# Side-chain swaps in a minibinder against a DUF937 protein

The target is a DUF937 domain-containing protein from Hymenobacter.

Target sequence: MVFSDLLNATTHSLSNGLTGIPISAAMDNTETWQQHLLQSGEPALQDIGRELGNLQSLLSSGAAGLNGQAIGRSLSMLGAQTAEIVRSSPEEVKSGLSSLSDLLLKAGGQLEEAR

Starting binder: LEELERELRRLERGKKFYGILFGALGPVAEVAKILKLEYFPGEESSKRIREAYEKFMKELEKERKRTEKIYDEAIRAARELIREEKERLRRERS

Predicted complex (target, then binder):
Amino acid sequence: MVFSDLLNATTHSLSNGLTGIPISAAMDNTETWQQHLLQSGEPALQDIGRELGNLQSLLSSGAAGLNGQAIGRSLSMLGAQTAEIVRSSPEEVKSGLSSLSDLLLKAGGQLEEAR
Amino acid sequence: LEELERELRRLERGKKFYGILFGALGPVAEVAKILKLEYFPGEESSKRIREAYEKFMKELEKERKRTEKIYDEAIRAARELIREEKERLRRERS
Repeated sequence: MVFSDLLNATTHSLSNGLTGIPISAAMDNTETWQQHLLQSGEPALQDIGRELGNLQSLLSSGAAGLNGQAIGRSLSMLGAQTAEIVRSSPEEVKSGLSSLSDLLLKAGGQLEEAR
Repeated sequence: LEELERELRRLERGKKFYGILFGALGPVAEVAKILKLEYFPGEESSKRIREAYEKFMKELEKERKRTEKIYDEAIRAARELIREEKERLRRERS
């Protein structure tokens, strides 16, 4: 599968099934992108790939009671990893990546505080 | 010439790097949305969460395309400079 085709299919799936997308479909998508990250040869992307693995484990093991705080910490870590990439990125891409990393950090923090 | 070819490889590596990064952020955002819908229920809350993630996905696609364009333009320019340098070297040898 061509990389751009995979990205388009992932974006389309997320857009079309917003309400009621089962957690299992989201986990399948994270597994696919985890492989791309781990096989990238880039340490910064491999770090993200390892954190996606942690996230998948948390989502799999919590069928009877998801651990929202641990998942929130994982999302916050992903946001922080993205923010670190922002610091080393060309100036032209920093603002867009920064806004994306901020949204992940906010989501993680909200879930960490949820009961 | 060799410096230009190294720069081209660096640019191609960067294009791939950000393509993978932007691709991975989509599924992460979907997981965040699903969990926020579970932990913050209610019709008004759910509406705001869904609207926020629609905007996030639009911004993600916008930034993905913008970054790809930046790299494509730089790659095209580097390839032109390489072509010009090869032609210059051929003229100097004749």

All structures and binding outcomes here are computed predictions, not experimental measurements.

## L21I + L35Y

The starting binder is the first baseline. Its L21 touches target L45, I85 and L97, and its L35 touches target L59, I71 and L111. Only variants that improve binding are kept, so does L21I + L35Y qualify?

It doesn't; predicted binding goes down. Y35 keeps the same partners, but I21 retains only L45. Isoleucine's early branching may limit its reach, though neither swap is tested alone.

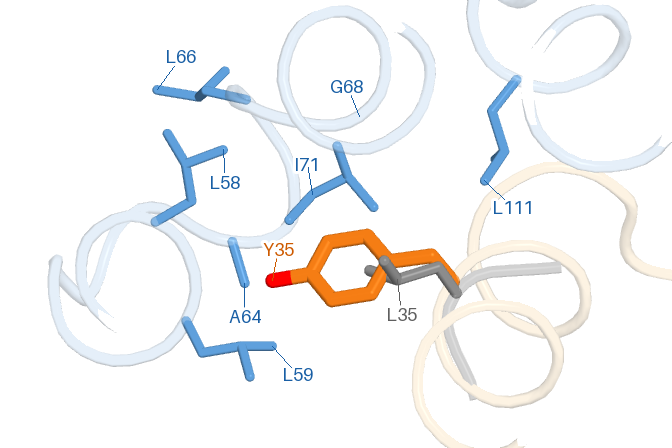
L35Y near target L59, I71 and L111, with the old side chain gray, the new one orange and target residues blue. The close-ups each come from a single predicted structure, whose polar contacts are dashed; the text counts only contacts that most of the models share.

## A24D

Binder A24 sits against target L37. Is A24D expected to enhance or reduce affinity?

It is expected to reduce it sharply, and the binder cannot be placed reliably. Burying a charged carboxylate in a small, greasy space is the probable cost.

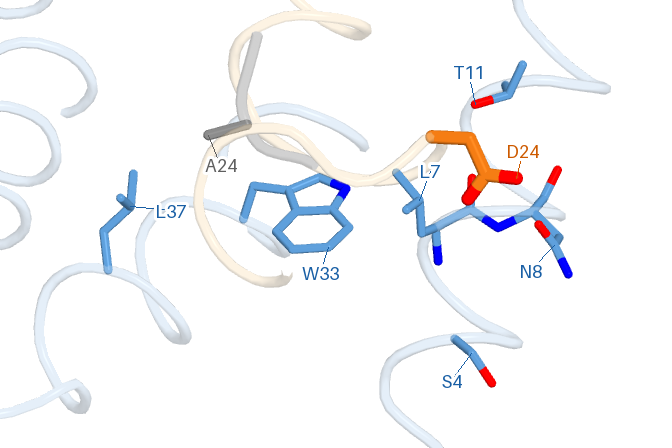
A24D laid onto the baseline pose, near target W33 and L37.

## E30Y

Binder E30 contacts target L14 and A26. What happens to binding with E30Y?

It likely stays put. Y30 keeps both partners and adds target I21, including a hydrogen bond to its backbone. Extra contacts evidently need not bring a gain.

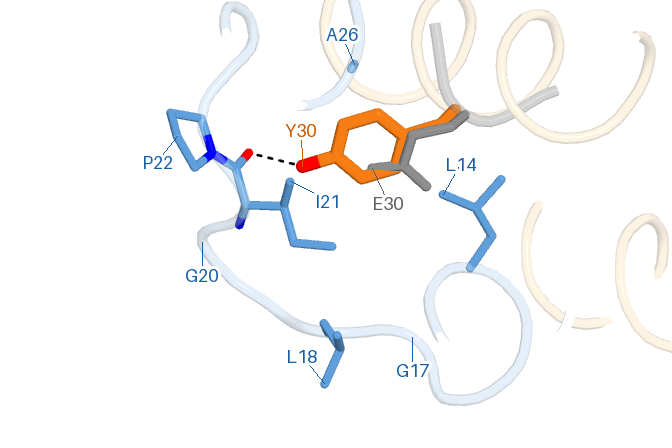
E30Y near target L14, I21 and A26.

## E63L

E63, on the binder's second helix, touches only target G96. Does E63L earn a place?

It does; predicted binding goes up, and this becomes the baseline. L63 spans target V93, G96 and L97, while binder F56 gains target L104, although binder Y18 and F22 lose some contacts. Leucine probably suits this nonpolar patch better than a charged glutamate.

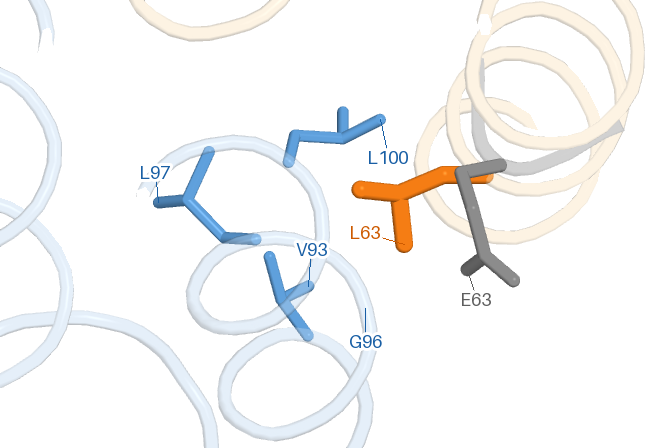
E63L near target V93, G96 and L97.

## K36Q + Y39E

Binder K36 hydrogen-bonds to target Q110 and touches L111. Binder Y39 bonds to the backbone of target L66 and G68 and lies against G68, L111 and A114. Should K36Q + Y39E strengthen or weaken binding?

Neither is expected, so the baseline stays. Q36 preserves the Q110 bond and meets target A107. E39 loses the backbone bonds but still touches L111 and A114, suggesting those bonds are dispensable here.

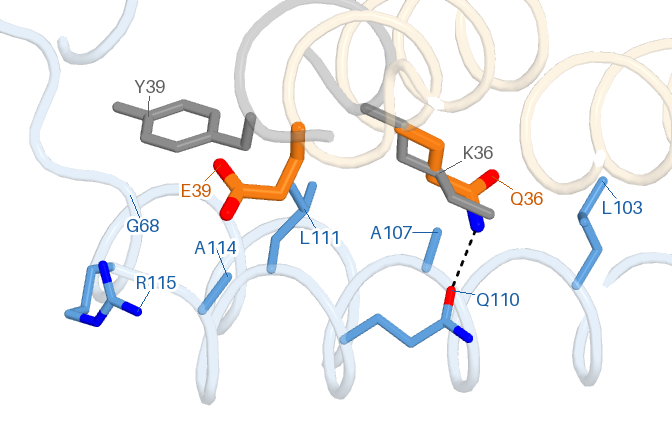
K36Q + Y39E near target A107, Q110, L111 and A114.

## G23Y

G23, in the binder's first helix, hydrogen-bonds through its backbone to target W33. How does binding respond to G23Y?

It likely goes down. Y23 touches target F3, L7, T10 and W33 and bonds to T10, W33 and the L6 backbone. However, binder A24 loses target W33 and binder P27 loses target T30, so the ring may disturb a close fit.

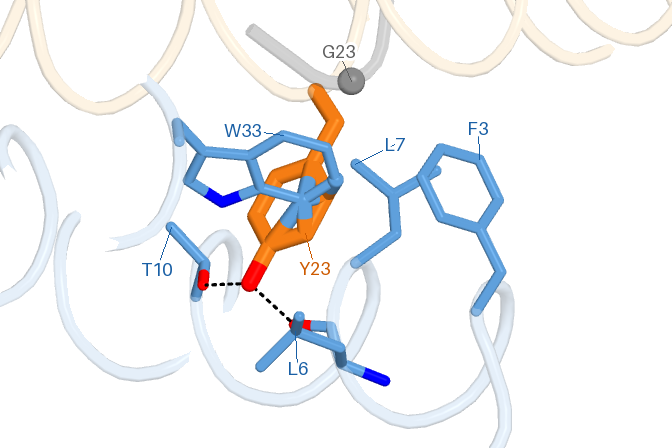
G23Y near target F3, L6, L7, T10 and W33.

## Y18Q + L35V

Binder Y18 hydrogen-bonds to target S89 and rests on S89, P90 and V93. Binder L35 meets target L59, I71 and L111. Is Y18Q + L35V worth keeping?

No; predicted binding is flat. Q18 keeps only the hydrogen bond, and the shorter V35 loses L59. Both positions appear to tolerate some trimming.

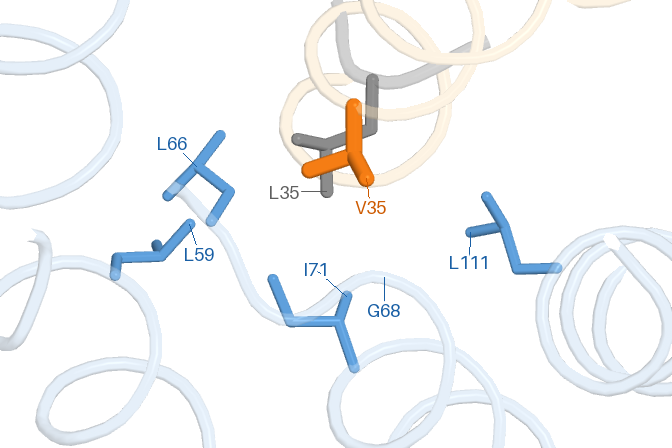
L35V near target L59, I71 and L111.

## F17L

Binder F17 nestles among target E42, A44, L45 and I85. Is F17L expected to raise or lower affinity?

It is expected to lower it greatly. L17 touches target S40, E42 and L45 but misses A44 and I85, and binder I20 loses target L45. Being hydrophobic seems insufficient here; the phenyl ring's reach and flat shape probably matter.

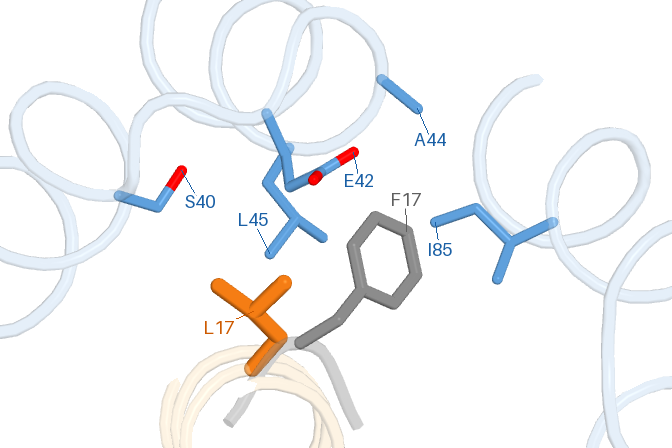
F17L near target S40, E42, A44, L45 and I85.

## Y39W + R66P

Binder Y39 touches target G68, L111 and A114 and bonds to the L66 and G68 backbone. Binder R66 touches target E92 and bonds to its backbone. What becomes of binding with Y39W + R66P?

It likely holds steady. W39 lies against target L66, G68, L111 and R115, while P66 has no lasting target contact. Proline usually strains a helix, so either it is tolerated here or tryptophan offsets its cost.

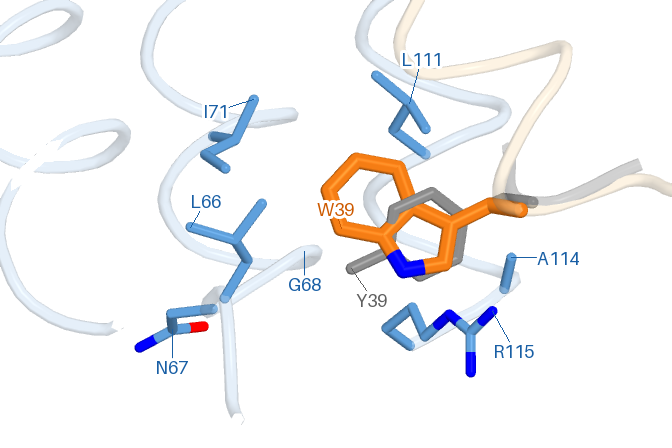
Y39W near target L66, G68, L111 and R115.

## Y39E + Y53F

Binder Y39 again starts beside target L66, G68, L111 and A114, while binder Y53 has no stable target partner. Does Y39E + Y53F make the cut?

It doesn't; predicted binding falls. F53 reaches target L75 and A107, but E39 disengages, and binder F17 and V28 lose target A44 and L78, respectively. Y39E was tolerated alongside K36Q, so Y53F or this particular pairing may be responsible.

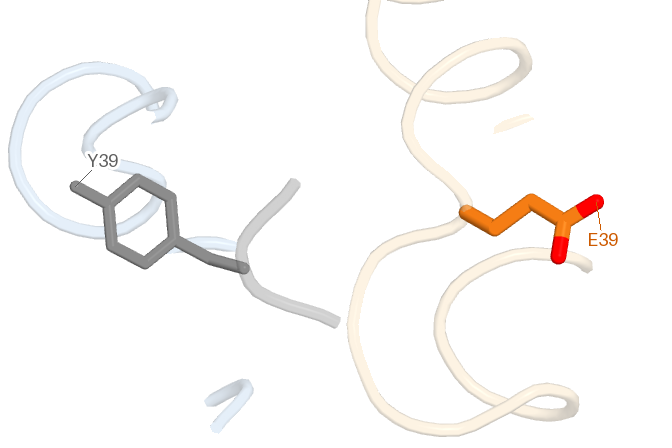
Y39E with the old binder laid onto the new pose, where no target residue is near enough to draw.

## R13F + F17I

Binder R13 forms a salt bridge with target E42, and binder F17 contacts target E42, A44, L45 and I85. Would R13F + F17I enhance or reduce affinity?

A large reduction is expected. The binder docks differently, with F13 at target A114 and R115 and I17 at L111 and A114. Losing the charge pair and the ring together probably unseats the original pose.

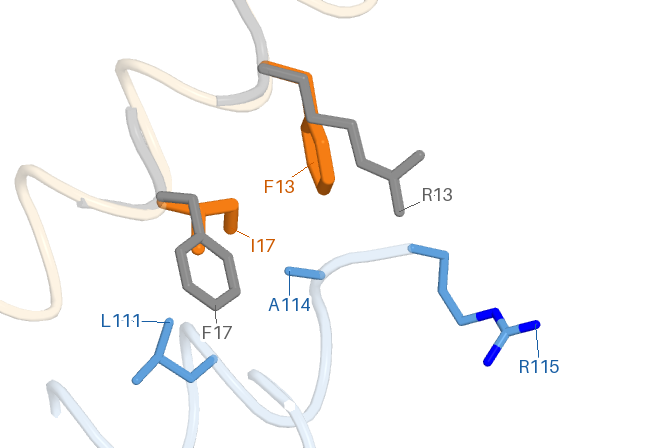
R13F + F17I near target L111, A114 and R115, with the old binder laid onto the new pose.

## L25Y + E30D

In the baseline, binder L25 only grazes target T82, L97, L100 and L104, and binder E30 brushes target N29. Where does L25Y + E30D take binding?

Likely down. Y25 hydrogen-bonds to T82 and presses against L97 and L100, while D30 skims target I21 and N29. Binder G23 loses its bond to target W33, but the contacts don't clearly explain the decline.

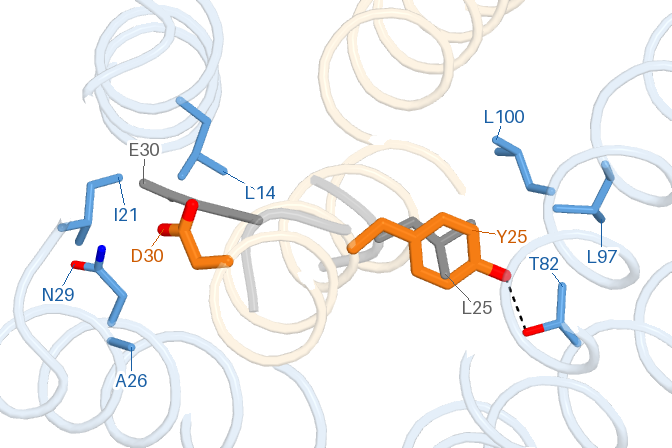
L25Y + E30D near target I21, N29, T82, L97 and L100.

## P27S + E59K

Binder P27 lies against target N29, T30 and W33, and binder E59 has only faint contact with target L100. Does P27S + E59K qualify as an improvement?

It qualifies; predicted binding rises, making this the baseline. S27 hydrogen-bonds to T30 and keeps W33, while K59 meets target L103. Removing a proline may also relax the first helix, but the credit cannot be divided between the swaps.

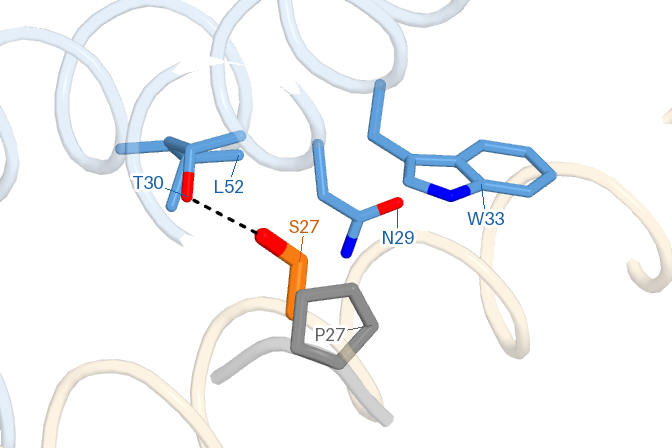
P27S near target N29, T30 and W33.

## F17W + F40P

Binder F17 now touches target E42, L45 and I85, and F40, in the binder's loop, touches target L111 and A114. Is F17W + F40P expected to help or hurt affinity?

It is expected to hurt badly, and no dependable pose emerges. Tryptophan may be too bulky, or proline may distort the loop while removing an aromatic contact.

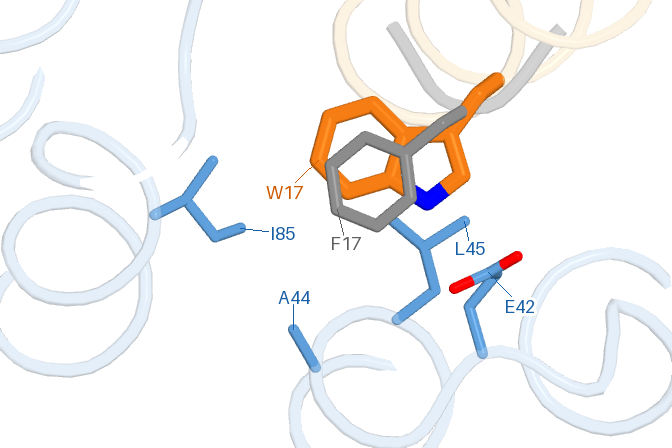
F17W near target E42, A44, L45 and I85.

## E30Q

Binder E30 makes only glancing contact with target A26 and N29. What happens to binding with E30Q?

It likely stays about the same. Q30 settles against target I21 and A26. As with E30Y, losing the charge and adding contact changes little, suggesting a peripheral position.

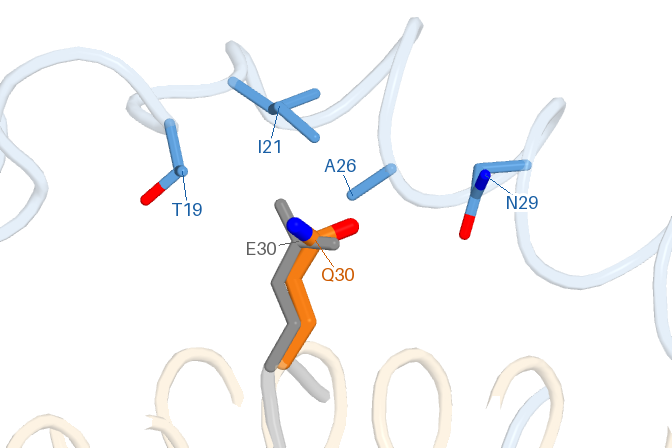
E30Q near target I21, A26 and N29.

## R13P + L21Y

Binder R13 pairs with target E42, and binder L21 contacts target L45, I85 and L97. Does R13P + L21Y merit keeping?

It doesn't; predicted binding drops steeply. P13 gives up the salt bridge. Y21 touches target L45, I48, T82 and I85 and hydrogen-bonds to T82, but loses L97, while binder Y18 loses its bond to target S89. A proline-strained helix or a crowding tyrosine could each be the cause.

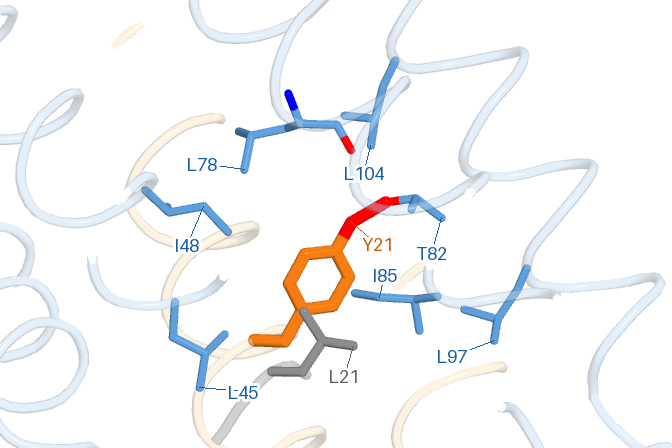
L21Y near target L45, I48, T82, I85 and L97.

## What this target wants

The best design carries P27S + E59K + E63L and is predicted to bind far better than the starting binder.

Final binder: LEELERELRRLERGKKFYGILFGALGSVAEVAKILKLEYFPGEESSKRIREAYEKFMKKLEKLRKRTEKIYDEAIRAARELIREEKERLRRERS

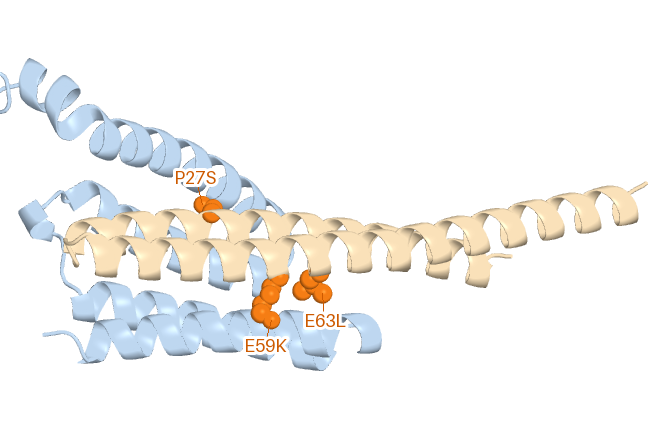
The final complex, with the target pale blue, the binder pale orange and the side chains that differ from the start as orange spheres.

The predictions favor a largely hydrophobic interface. Single swaps support phenylalanine at binder position 17, against target L45 and I85; leucine at 63, against target V93, G96 and L97; and glycine at 23 and alanine at 24, near target W33 and L37.

Paired swaps give less certain support for keeping binder R13 opposite target E42 and binder L21 against target L45, I85 and L97. They also favor serine at 27, bonding to target T30, together with lysine at 59, beside target L103. Binder positions 18, 30, 35, 36, 39 and 66 each accept substitutions in at least one variant.

The predictions argue against replacing the ring at 17, placing an acid at 24 or adding bulk at 23. Extra contacts alone are a poor guide: tyrosines at 21, 23 and 25 all make new hydrogen bonds in variants predicted to bind more weakly.